# Fitting a nanobody to a Cellvibrio DUF6488 protein

The target is a DUF6488 family protein from Cellvibrio, possibly just one domain of it.

Target sequence: MKNPIFALLFGLLSGVTSVIAHEGHDHSYITETSAVDVAKNYSIQLTSTKGEFEVDSLPESWREVSTKNAKLHENGDGYYIVAVENAKEQKTLYVLMTSNGDVYGANFTGEFAILKR

The site combines a largely hydrophobic strand surface, a short helical stretch and loops bearing charged residues. The binder is a 126-residue nanobody, numbered sequentially along its chain.

Starting design: EVQLQASGGGLVQAGGSLRLSCAASGRTIKYYDMAWFRQAPGKEREFVTAINALTGKTSYTDSVKGRFTISRDNAKNTVYLEMNSLKPEDTAVYYCATRTEGGRYISTDPSDYDYWGQGTQVTVSS

Structure prediction before any mutation:
Amino acid sequence: MKNPIFALLFGLLSGVTSVIAHEGHDHSYITETSAVDVAKNYSIQLTSTKGEFEVDSLPESWREVSTKNAKLHENGDGYYIVAVENAKEQKTLYVLMTSNGDVYGANFTGEFAILKR
Amino acid sequence: EVQLQASGGGLVQAGGSLRLSCAASGRTIKYYDMAWFRQAPGKEREFVTAINALTGKTSYTDSVKGRFTISRDNAKNTVYLEMNSLKPEDTAVYYCATRTEGGRYISTDPSDYDYWGQGTQVTVSS
Repeated sequence: MKNPIFALLFGLLSGVTSVIAHEGHDHSYITETSAVDVAKNYSIQLTSTKGEFEVDSLPESWREVSTKNAKLHENGDGYYIVAVENAKEQKTLYVLMTSNGDVYGANFTGEFAILKR
Repeated sequence: EVQLQASGGGLVQAGGSLRLSCAASGRTIKYYDMAWFRQAPGKEREFVTAINALTGKTSYTDSVKGRFTISRDNAKNTVYLEMNSLKPEDTAVYYCATRTEGGRYISTDPSDYDYWGQGTQVTVSS
């Protein structure tokens, strides 16, 4: 009778520890690599779907951008700005997002009024 | 324009708990700072807590830290205030408010908030 009680105690401890994996996370912080991917995908999305921000559409040439065209521009306190370059258009799209990856702004200057207030 | 409806107040004994809700309509609150203020009889309206729309950071007045928790559910367009370990001095009308011109930082100044709910009464008996 060596396993039932020990397994139950171990199972209970494992059950408790598994609860902490996502214990009511209201704020998911994505990695910098994920932020870069979010911005790249957002720029491609703007070739076919109208956005909500200053830059709300992009020409079709942006469909071919990849993660090699995107890099972290700023890792702010609770937000990211990613620069997505399109050499063909000679433009850089700056994408502002929350720390959980929600897109919050997009422009060609990298200046966001919300950050100056 | 945003319309806010605060609810969930009531009478509770000291040490008890309540959950307030602030349901918004008219516009999504996703892009706005959301705050709770309170006003006790004979006192000025005071800051309780807020959550920043951009950063997701929260701030609490010292007297409620560790006992109150603000959260938001953007899908339901609703903000919550979980109140635990309630004390008689928490007795007040609780108001939710929005700040549409927010930045990176939370404001504790009621004059920075644009839209206000009608409030919900919380009464904590000793």

All structures and effects here come from comparing computed models, and none is measured. Each mutant is built on the working design, the best so far.

## 1. Arg104 to Pro

Binder Arg104, in CDR3, rests against target Leu115 and hydrogen-bonds to its backbone. Relative to the working design, Pro is predicted to bind far worse. The model cannot place the mutant reliably, perhaps because proline constrains the loop and cannot donate a hydrogen bond.

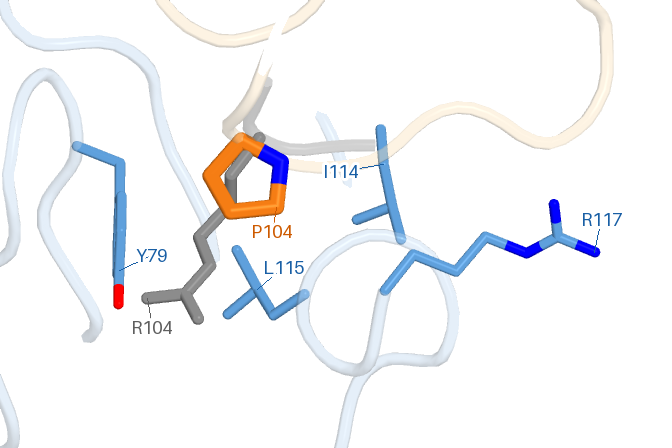
Arg104 to Pro near target Ile114 and Leu115, with the old side chain gray, the new one orange and target residues blue. Throughout, dashed lines are the polar contacts of just the one model drawn; some don't hold up in repeat predictions, and the text doesn't count them.

## 2. Ile51 to Leu

Binder Ile51, in CDR2, makes no consistent target contact. Introducing Leu has essentially no effect on predicted binding. The pose shifts, but Leu also stays off the interface, so Ile remains.

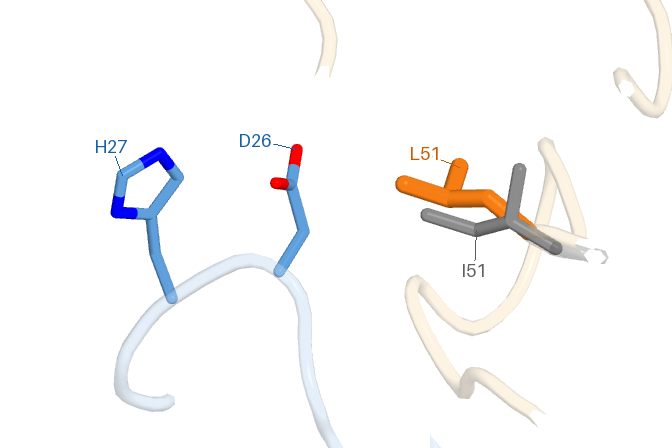
Ile51 to Leu, with target Asp26 and His27.

## 3. Leu54 to Asn

Binder Leu54, in CDR2, nestles among target Tyr79, Leu96, Tyr104 and Ile114. Asn appears to disfavor binding strongly in the model, and no dependable pose emerges. An amide here would probably shed its water without finding enough polar partners.

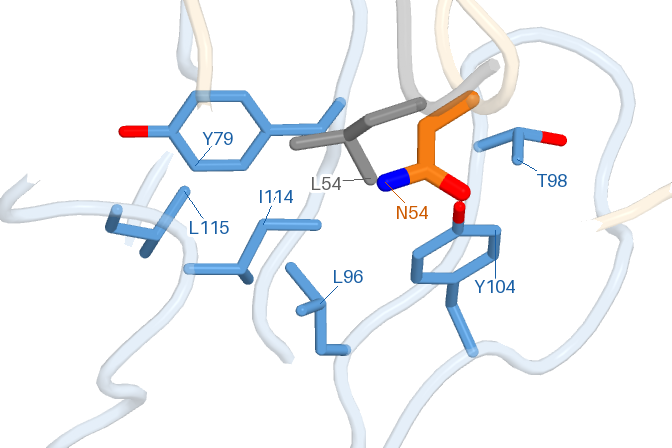
Leu54 to Asn, with target Tyr79, Leu96, Tyr104 and Ile114.

## 4. Leu54 to Pro

Pro now replaces the leucine in that same hydrophobic patch. It is expected to weaken the complex greatly, and the pose is again uncertain. Nonpolar character alone seems insufficient: proline lacks leucine's reach and may distort CDR2.

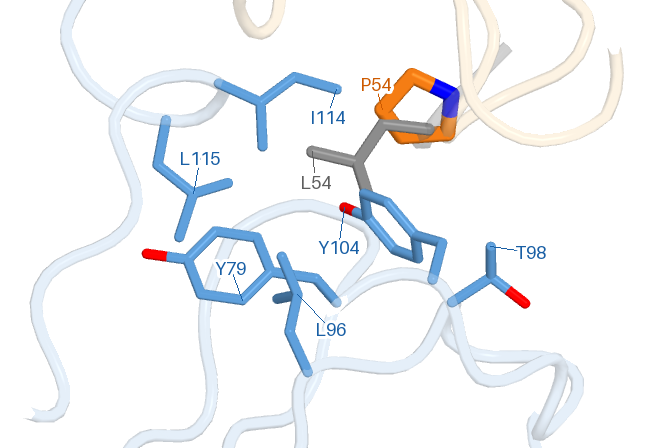
Leu54 to Pro, with target Tyr79, Leu96, Tyr104 and Ile114.

## 5. Ala53 to Trp

Binder Ala53 grazes target Thr98 and Tyr104. With Trp, predicted binding falls far below the working design's. The model finds no convincing arrangement, suggesting too little room for an indole.

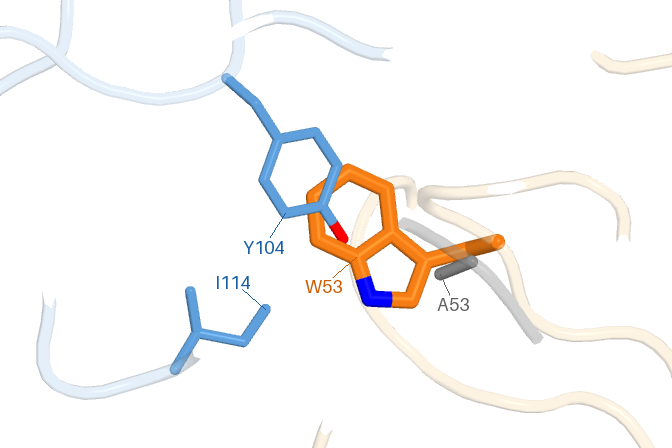
Ala53 to Trp, with target Tyr104 and Ile114.

## 6. Gly56 to Ser

Binder Gly56, in CDR2, has no regular partner on the target. The Ser mutant is predicted to bind about the same. In a shifted pose, Ser brushes target Ala21, His27 and Asn100, while binder Glu101 loses its salt bridge to target Arg117. With no net gain, Gly stays.

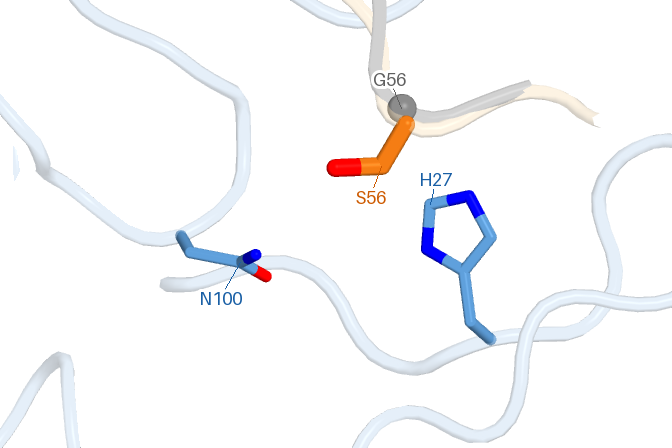
Gly56 to Ser, with target His27 and Asn100.

## 7. Arg104 to Phe

Phe replaces the binder arginine that lies against target Leu115. This substitution severely impairs predicted binding and leaves the pose unresolved. A rigid, broad ring may not fit where an aliphatic chain does.

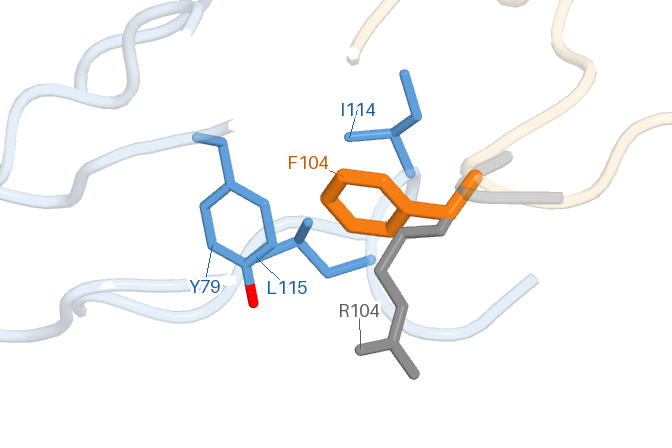
Arg104 to Phe, with target Tyr79, Ile114 and Leu115.

## 8. Ile51 to Tyr

Binder Ile51, which stands clear of the target, becomes Tyr. The change appears neutral for predicted binding and is not kept. Even this larger side chain finds no lasting contact.

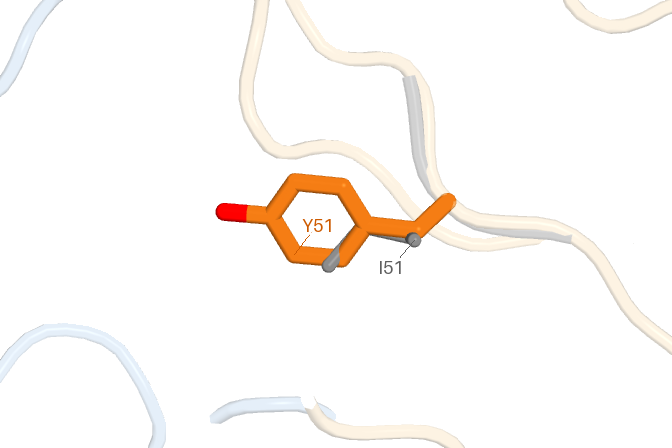
Ile51 to Tyr, with no target residue close enough to draw.

## 9. Glu101 to Val

Binder Glu101, in CDR3, forms a salt bridge with target Arg117. Val is expected to weaken the complex greatly. No trustworthy pose results, plausibly because nothing replaces the negative charge facing the arginine.

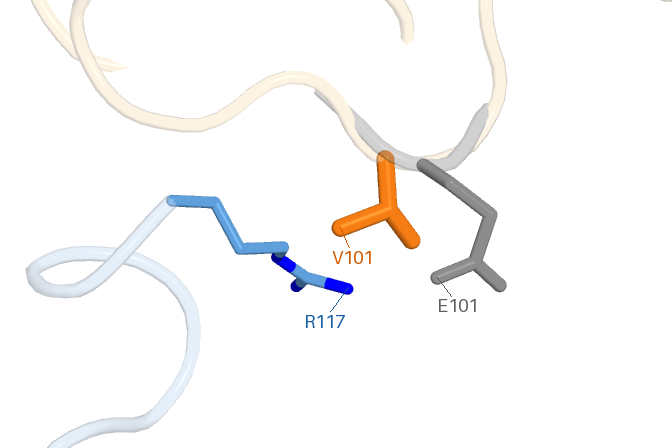
Glu101 to Val, with target Arg117.

## 10. Glu101 to Ser

The same salt-bridging glutamate becomes Ser. Predicted binding goes down, though less steeply than with Val, and the placement is again doubtful. A short hydroxyl seems a poor substitute for a long side chain ending in a carboxylate.

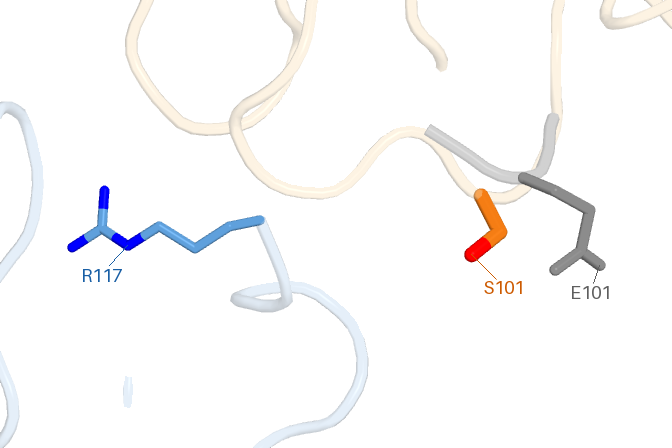
Glu101 to Ser, with target Arg117.

## 11. Gly102 to Asn

Binder Gly102, in CDR3, only skims target Ile114 and Arg117. The Asn mutant is predicted to bind better and becomes the working design. Asn hydrogen-bonds to target Tyr104, and its backbone bonds to Arg117. The amide probably helps fasten the loop at the polar rim of the hydrophobic patch.

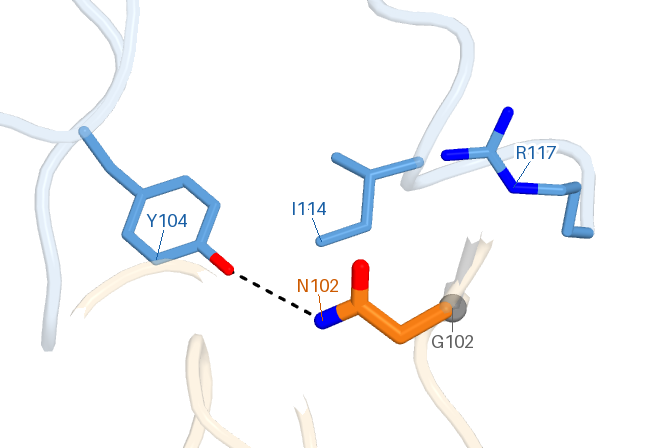
Gly102 to Asn, with target Tyr104, Ile114 and Arg117.

## 12. Gly103 to Trp

Binder Gly103 also lies in light contact with target Ile114 and Arg117. Introducing Trp sharply impairs predicted binding, with no credible pose. The ring may be too bulky, or the loop may need a backbone conformation that favors glycine.

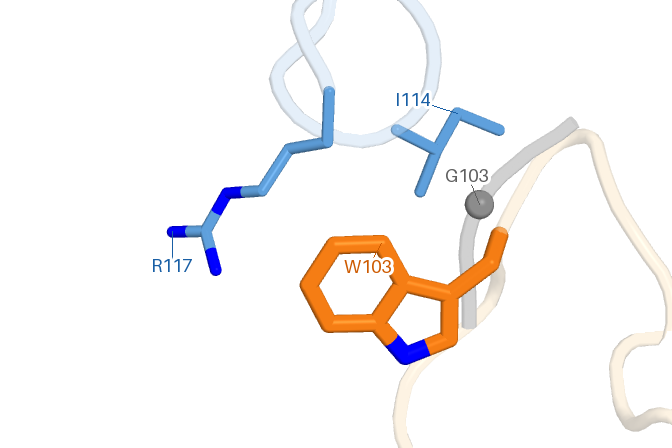
Gly103 to Trp, with target Ile114 and Arg117.

## 13. Asn102 to Val

Binder Asn102 hydrogen-bonds to target Tyr104 and Arg117. Val appears to disfavor binding in the model. The pose moves and Val leans on target Ile114, a nonpolar contact that apparently cannot repay the lost hydrogen bonds.

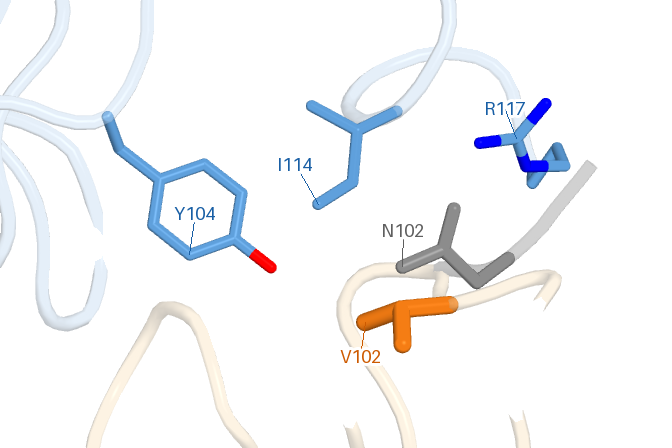
Asn102 to Val, with target Tyr104, Ile114 and Arg117.

## 14. Asn102 to Ala

Ala now replaces that hydrogen-bonding asparagine. It is expected to weaken the complex greatly. In the shifted pose, Ala scarcely reaches target Ile114. Binder Lys30 and Ala53 gain backbone hydrogen bonds to target Tyr104, although Ala53 no longer packs against it. Ala may fare worse than Val because it loses the bonds made by Asn and offers little packing in return.

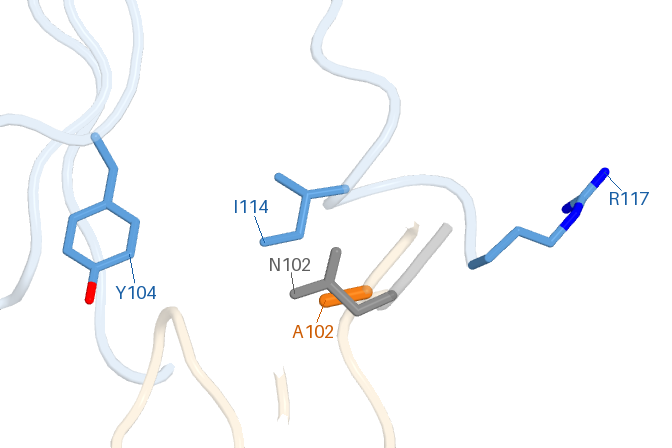
Asn102 to Ala, with target Tyr104, Ile114 and Arg117.

## 15. Glu101 to Gln

In the working design, binder Glu101 now engages target Arg117 through a backbone hydrogen bond. With Gln, predicted binding drops steeply and the pose becomes unreliable. Gln keeps the backbone and nearly the same shape, so the listed contact does not explain this. Together with Val and Ser, it suggests that the negative charge still matters.

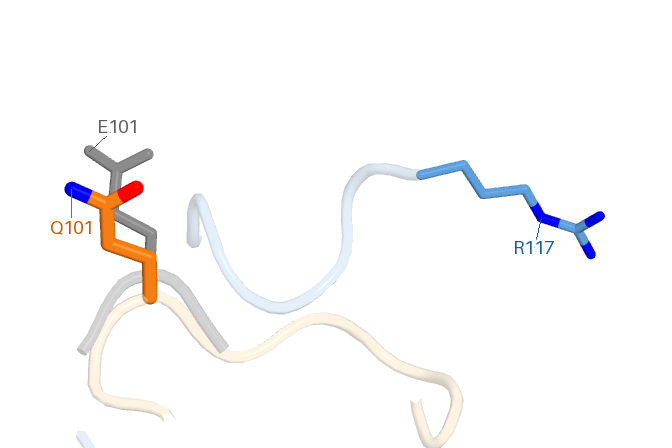
Glu101 to Gln, with target Arg117.

## 16. Arg104 to Leu

Binder Arg104 now shares a backbone-to-backbone hydrogen bond with target Ile114 and still lies against Leu115. The Leu mutant is predicted to bind better and becomes the working design. Leu keeps these contacts and adds target Tyr79, while binder Leu54 gains packing against target Thr98. Given the Pro and Phe results, this spot seems to suit a medium aliphatic side chain on an unconstrained backbone, with no need for charge.

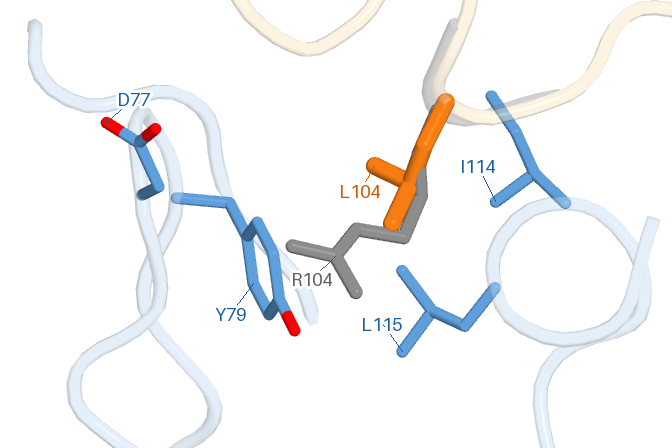
Arg104 to Leu, with target Tyr79, Ile114 and Leu115.

## 17. Lys57 to Arg

Binder Lys57, in CDR2, forms a salt bridge with target Asp77. Introducing Arg leaves predicted binding essentially unchanged, so Lys stays. Arg preserves the bridge, lies along Asp77 and hydrogen-bonds to its backbone. The shared positive charge may be what counts.

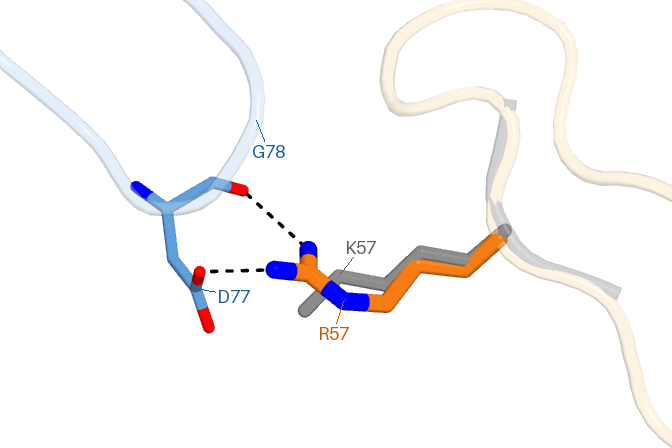
Lys57 to Arg, with target Asp77 and Gly78.

## 18. Thr55 to Tyr

Binder Thr55 sits against target Gly78. Tyr appears to disfavor binding strongly in the model, which settles on no clear pose. Packing against glycine means approaching the target's backbone closely, probably leaving no space for a ring.

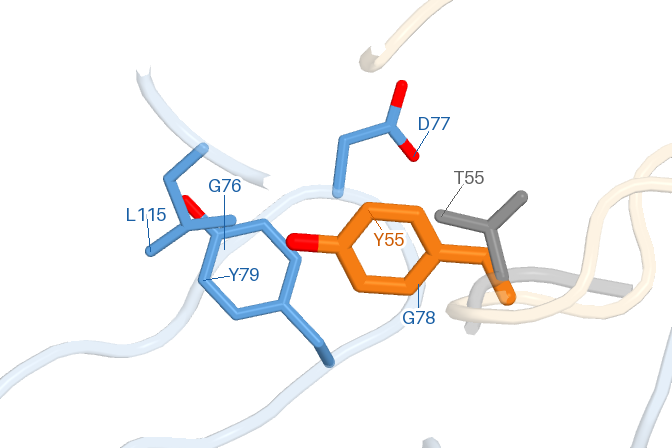
Thr55 to Tyr, with target Asp77, Gly78 and Tyr79.

## What this target wants from a binder

The best design carries Gly102 to Asn and Arg104 to Leu. It is predicted to bind far better than the start, and its interface is modelled with confidence.

Final design: EVQLQASGGGLVQAGGSLRLSCAASGRTIKYYDMAWFRQAPGKEREFVTAINALTGKTSYTDSVKGRFTISRDNAKNTVYLEMNSLKPEDTAVYYCATRTENGLYISTDPSDYDYWGQGTQVTVSS

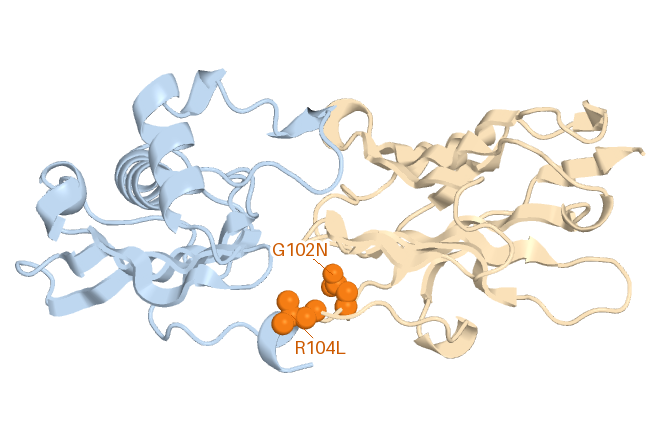
The final complex, with the target pale blue, the binder pale orange and the substituted side chains as orange spheres.

The predictions favor leucines on the hydrophobic surface. Binder Leu54 covers target Tyr79, Leu96, Thr98, Tyr104 and Ile114. Binder Leu104 meets target Tyr79 and Leu115 while its backbone pairs with Ile114.

Around this core they favor specific polar partners: binder Asn102 hydrogen-bonding to target Tyr104 and Arg117, binder Glu101 beside Arg117, and Lys or Arg at binder position 57 facing target Asp77. In CDR1, binder Tyr31 contacts target Glu52, Phe53 and Tyr104, and binder Lys30 forms a salt bridge with Glu52, though neither position is tested by substitution.

The models argue for keeping binder Ala53, Thr55 and Gly103 small, since aromatic replacements fare badly at each. They also disfavor Asn or Pro at binder position 54, Pro or Phe at 104, small nonpolar residues at 102, and loss of the charge at 101. Binder positions 51 and 56 tolerate the substitutions tried but offer no predicted gain.